Q: The target is a DUF2282 domain-containing protein from an unclassified Chryseobacterium.

Target sequence: MKKFILPAAVIMIGAGSAFASNATQKKADAVPVGFRYDPSAPVVKCIETPVDCTTQVGELCTWDDGATVHQLYQEVNSTMCGVPLYKIN

Starting binder: SLEEKHKAALREYIAMMMDEIEEVKEILEKEKDDKKLQKAAKEFIEGVKMEEFKEQLEDELKYIEKIGDEDLKKELEDLMDRLEELAALQ

Here is the predicted structure of the unmutated complex.
């Protein structure tokens, strides 16, 4: 098995996030990464974004993906988002 | 105001969850042969049972009580009741 630089690095970053998410999500504590909700998705409705957020009440955490500004939420699991998150100061 | 934006975000979240509760109920009743959807519905119910999620909802309830919005408080309490009813279906 070989390490890949560009396309594998992108996949490995995603896999690394999924790996950390799996371990952390199973025990489910405050997670700084914001999730967006996709009601049209049939199964995976709570989707990770690249934006870090906080649970400390403040300005709402959002992600502008270039086309849409998404309200961000905590993750409970892949089918379920938790309550809204806030911007890091 | 920041408080009004918070209330709007929470109302939107409540609406999202109400819709998802109904979708899960339909999956459990009507999509019995779809393994992916059945697994997703059960995963949603497992999420409802997580203590971290219950703590999130309790913290929101405390915030709403602090700002004194009785209508939003009742909306959140109704959501919490419906989630508990769904979780009881197992």
């Amino acid at each position: 098995m070989k390490k890949f630089i560009l396309p594998a690095a992108v996949i490995m970053i995603g896999a690394g996030s999924a790996f950390a998410s799996n371990a952390t999500q199973k025990k489910a504590d405050a997670v700084p990464v914001g999730f967006r909700y996709d009601p049209s998705a049939p199964v995976v409705k709570c989707i990770e974004t690249p934006v870090d957020c906080t649970t400390q009440v403040g300005e709402l955490c959002t992600w502008d993906d270039g086309a849409t500004v998404h309200q961000l939420y905590q993750e409970v699991n892949s089918t379920m988002c938790g309550v809204p998150l806030y911007k890091i100061n | 105001s920041l408080e009004e934006k918070h209330k709007a975000a929470l109302r939107e979240y409540i609406a999202m969850m109400m819709d998802e509760i109904e979708e899960v109920k339909e999956i459990l009743e009507k999509e019995k042969d779809d393994k992916k959807l059945q697994k997703a519905a059960k995963e949603f119910i497992e999420g409802v049972k997580m203590e971290e999620f219950k703590e999130q909802l309790e913290d929101e309830l405390k915030y709403i009580e602090k700002i004194g919005d009785e209508d939003l408080k009742k909306e959140l309490e109704d959501l919490m009741d419906r989630l508990e009813e769904l979780a009881a279906l197992q």

A: Every structure and binding effect here is computed, not measured.

Q: The first trial is L2P+L37F+Q56M. Binder L2 (helix 1) touches target G58 and E59, L37 (helix 2) meets target P42, and Q56 (helix 3) hydrogen-bonds to target Q74 and the V83 backbone. Does this favour binding?

A: It strongly disfavours predicted binding, leaving no reliable pose. Methionine cannot replace glutamine's hydrogen bonds, though any of the mutations could be responsible.

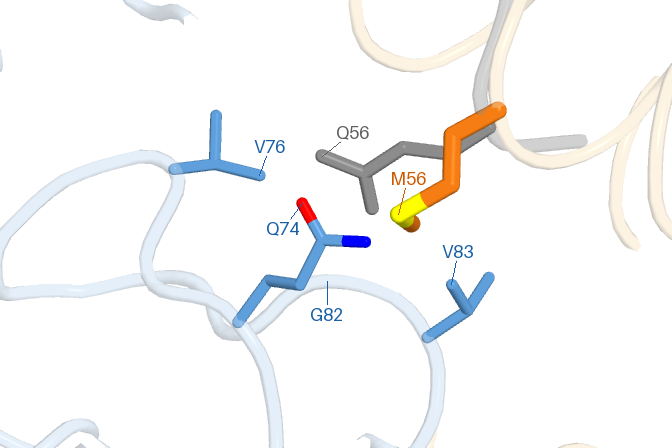
Q56M on the baseline pose near Q74 and V83, with the old side chain grey, the new orange and target residues blue. Here and below, any dashes link polar atoms that lie close in one sampled model; the description keeps to bonds found in a majority of the models.

Q: In helix 2, K36 grazes target V43, while E43 contacts target N77 and T79 and hydrogen-bonds to S78. How does K36I+E43L stack up against the baseline?

A: Ahead in predicted binding, so it becomes the baseline. I36 still grazes V43. L43 loses the S78 bond but keeps T79 contact and its backbone bond to N77. An uncharged side chain may sit more easily there, but neither mutation is isolated.

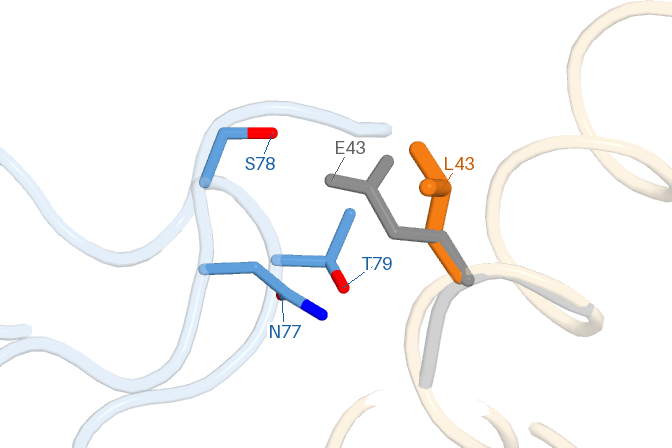
E43L beside target N77, S78 and T79.

Q: Loop residue E31 and helix 3's E52 have no steady partners; F53 lies against target V76, M80 and G82. Does E31R+E52N+F53W favour binding or disfavour it?

A: Disfavours it, by prediction. R31 stays free and N52 reaches V76, but W53 retains only M80, and binder E23 loses its salt bridge to target K45. Tryptophan may fit this patch poorly.

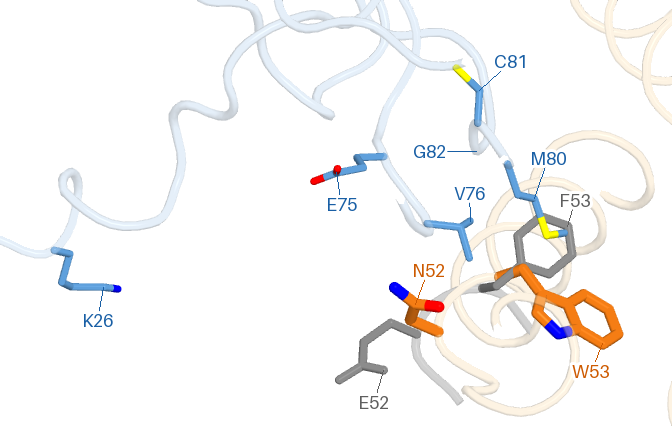
F53W and E52N near target V76, M80 and G82.

Q: Helix 2's F44 rests on target M80, its backbone bonding to T79. How would you describe the impact of F44V?

A: Very negative, most likely: no dependable complex emerges. Valine is probably too short to cover M80, and its branching suits helices less.

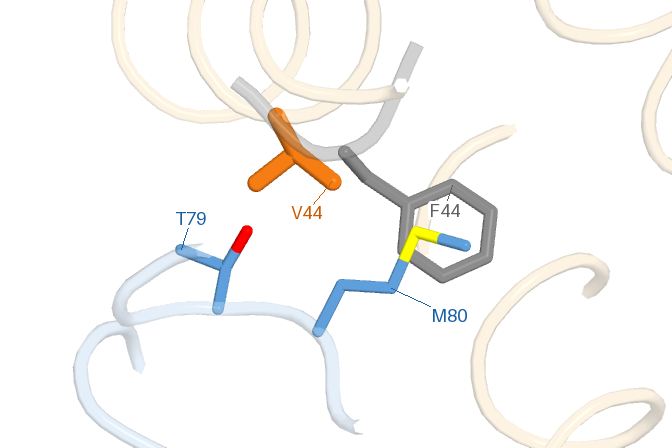
F44V on the baseline pose, beside target T79 and M80.

Q: Would D19N+F44P+F53Q help or hurt? D19, in helix 1, has no steady partner, while both phenylalanines contact target M80.

A: Hurt badly, the predictions say. The pose shifts, N19 brushes target Y37, P44 only skims M80, and Q53 trades it for V83. Losing both rings probably strips away hydrophobic packing, and proline may distort helix 2.

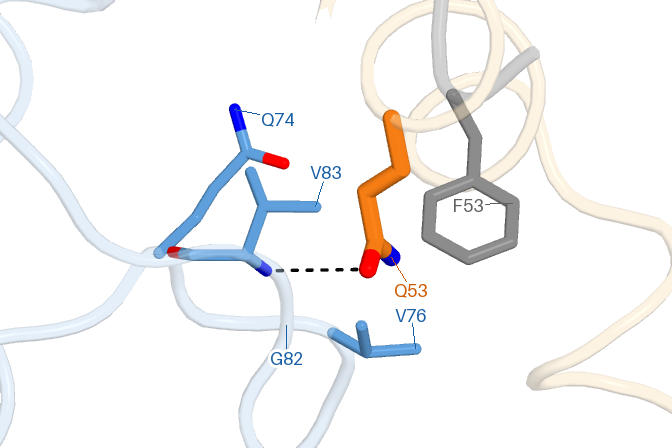
F53Q near target V76, G82 and V83.

Q: Helix 1's Y13 nestles against target Y73 and C81 through P84, hydrogen-bonding to the C81 backbone. Helix 3's E60 touches V83. Any binding benefit from Y13I+E60R?

A: None; it is a large predicted liability. The binder moves, and R60 bonds to target Y86 and the P84 backbone, but I13 loses V83, P84 and the C81 bond. The new bonds apparently cannot compensate.

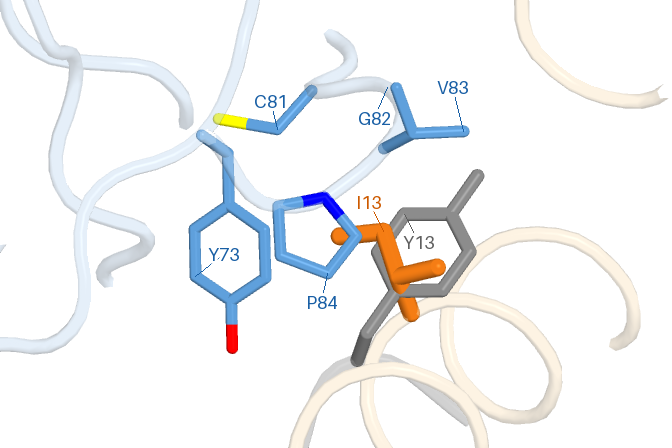
Y13I among target Y73 and C81 through P84.

Q: Comment on Y13F alone, which removes the hydroxyl that bonds to target C81.

A: It disfavours predicted binding. The ring keeps Y73, G82, V83 and P84 but loses C81, suggesting that the hydrogen bond itself matters.

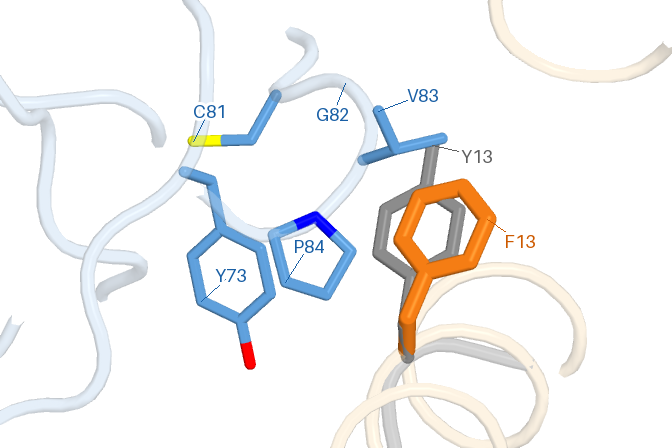
Y13F among target Y73 and C81 through P84.

Q: In helix 1, H6 hydrogen-bonds to target Y86, and A9 sits against target L60 and P84. How does H6Y+A9R compare with the baseline?

A: Far behind in the predictions, without a credible pose. Arginine may overcrowd alanine's small space, though H6Y could also contribute.

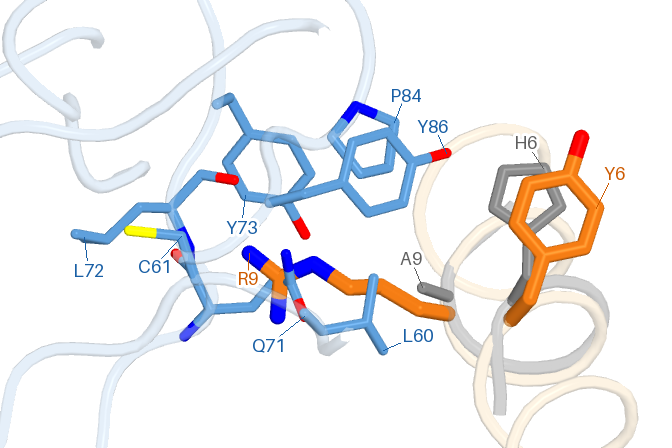
A9R and H6Y on the baseline pose, near target L60, P84 and Y86.

Q: E12, in helix 1, just brushes target Y73. Does E12P favour binding or disfavour it?

A: Favours it, as modelled, and it joins the baseline. P12 only grazes target Q71, but the pose shifts: binder L2 and H6 move to target V57, and K5 meets G58. Proline usually disrupts helices; here it may reposition the helix's start usefully.

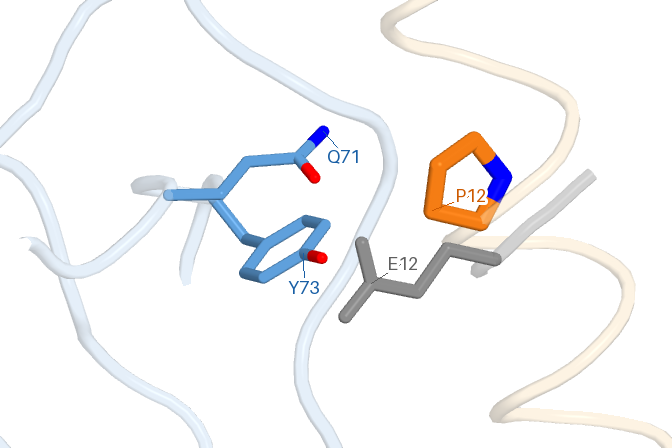
E12P near target Q71 and Y73.

Q: Helix 1's M17 contacts target M80, and helix 3's L57 skims target V83. What is the impact of M17G+L57S?

A: Severely negative, most likely, with no trustworthy pose. Both remove hydrophobic bulk that may support the binder's fold, and glycine tends to loosen helices.

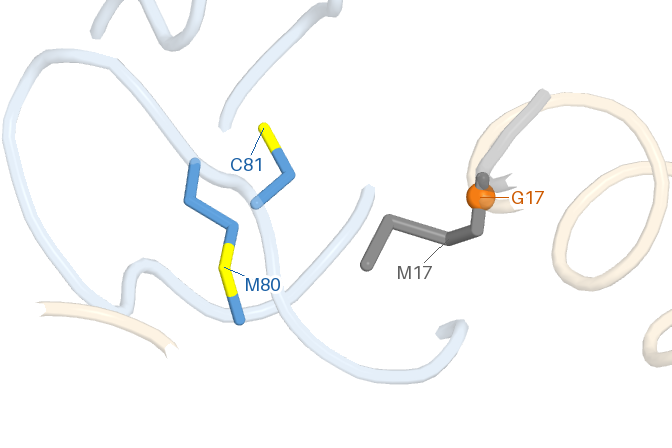
M17G on the baseline pose, beside target M80 and C81.

Q: L2 now touches target V57, and Q56 still bonds to target Q74 and V83. Would L2Q+Q56R help or hurt?

A: Hurt greatly, by prediction. In a shifted pose, Q2 meets G58, while R56 touches T55 and V83 but makes neither hydrogen bond. Binder K5 also loses its salt bridge to target E59. Those polar losses plausibly contribute.

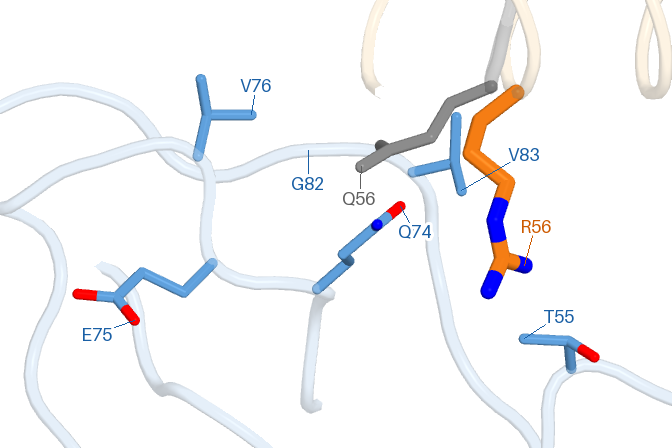
Q56R near target T55, Q74 and V83.

Q: Any benefit from L2M+V48P? L2 lies against target V57, and helix 2's V48 against target M80.

A: No, a major predicted liability, with no convincing placement. Methionine is a mild substitute for leucine, so proline disturbing helix 2 seems the likelier cause.

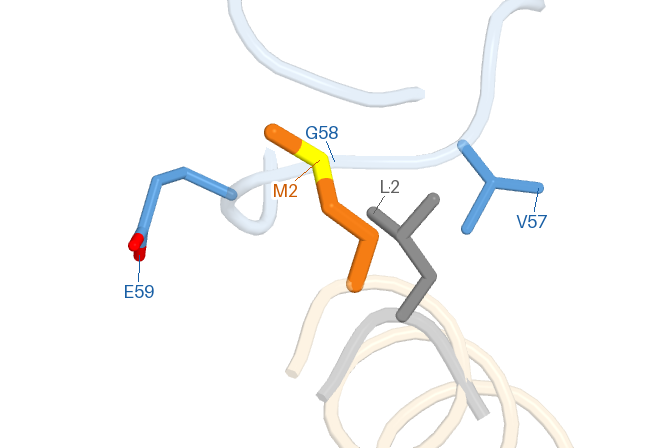
L2M on the baseline pose, near target V57, G58 and E59.

Q: In helix 2, A40 touches target V43 and E46 grazes target N77. Comment on whether A40R+E46Y favours binding.

A: It strongly disfavours modelled binding, and the pose becomes uncertain. Arginine may not fit where alanine meets V43, although E46Y adds bulk too.

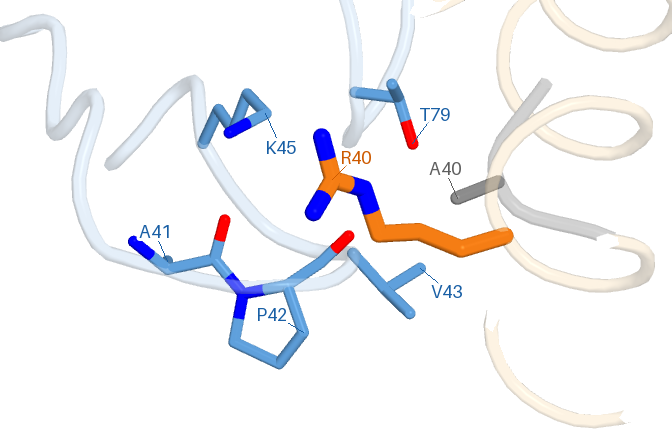
A40R on the baseline pose, near target P42, V43 and K45.

Q: How does L2Y+M17G+I36R stack up? The old residues touch target V57, M80 and, lightly, V43, respectively.

A: Far behind, computationally, with no settled pose. M17G recurs, making glycine a suspect, but it never appears alone.

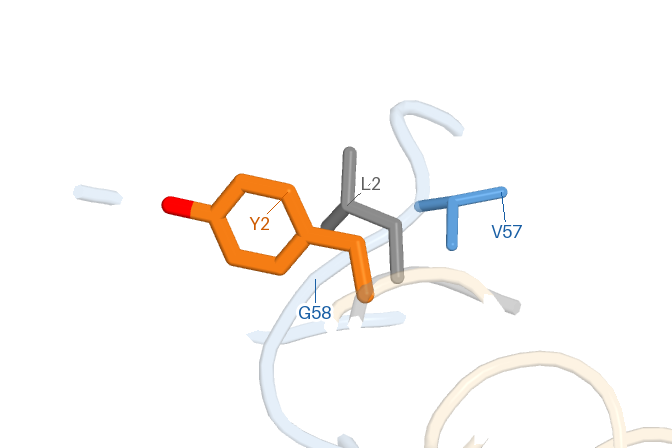
L2Y on the baseline pose, beside target V57 and G58.

Q: Y13 bonds to target C81, F44 covers M80, and helix 3's Y63 touches V57. Does Y13M+F44R+Y63Q favour binding?

A: It heavily disfavours predicted binding. The binder shifts and Q63 keeps V57, but M13 loses C81 and P84, while R44 leaves M80 and makes a backbone bond to N77. Both losses echo earlier trials at these positions.

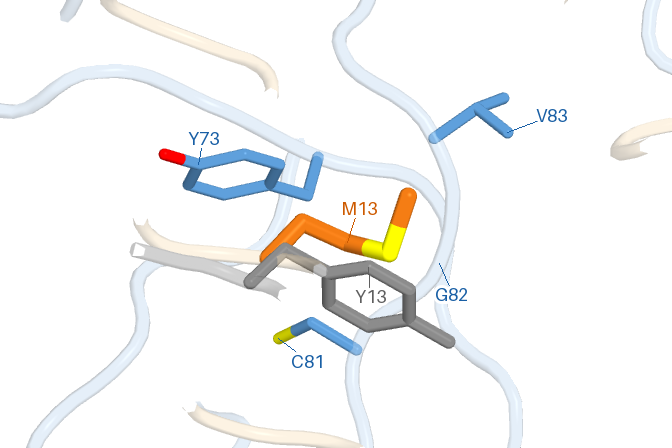
Y13M among target Y73, C81, G82 and V83.

Q: H6 touches target V57, helix 1's E20 hydrogen-bonds to target Y37 and forms a salt bridge with K45, and I36 skims V43. How would you describe the impact of H6R+E20R+I36K?

A: Positive, most likely, and all three are kept. R6 stays against V57, and the restored K36 grazes V43. R20 hydrogen-bonds to T79 but sits near the like-charged K45. Binder L37 and L43 gain target P42 and N77, while M17 and M50 lose M80 and V76. These mixed changes do not clearly explain the gain.

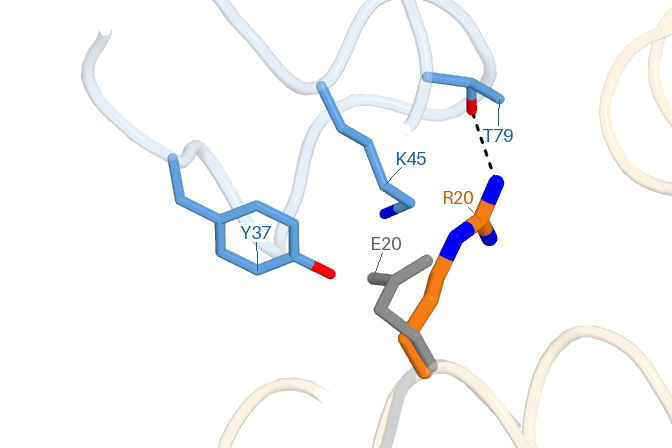
E20R near target Y37, K45 and T79.

Q: Which design is best overall?

A: This last one, carrying H6R+E12P+E20R+E43L. It is predicted to bind far better than the start, with a confidently modelled interface.

Final binder: SLEEKRKAALRPYIAMMMDRIEEVKEILEKEKDDKKLQKAAKLFIEGVKMEEFKEQLEDELKYIEKIGDEDLKKELEDLMDRLEELAALQ

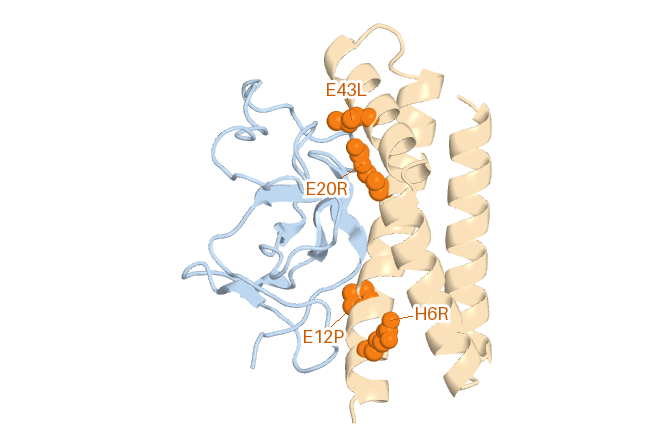
The final complex, with the target pale blue, the binder pale orange and side chains differing from the start as orange spheres.

Q: What does this target want from a binder?

A: The predictions favour tyrosine at binder position 13, its ring against target Y73 and G82 through P84 and its hydroxyl bonded to the C81 backbone. They also favour hydrophobic cover for target M80 from binder F44, V48 and F53. Single mutations support Y13 and F44, along with proline at 12.

Less certainly, they favour glutamine at 56 for target Q74 and V83, small residues at 9 and 40, and leucine at 43. Binder K5 and E23 supply salt bridges to target E59 and K45, and the best design tolerates arginines at 6 and 20.

Avoid removing the hydroxyl at 13 or shrinking 44. Glycine at 17, proline in helix 2 and replacements for F53 also accompany predicted losses, though only alongside other mutations.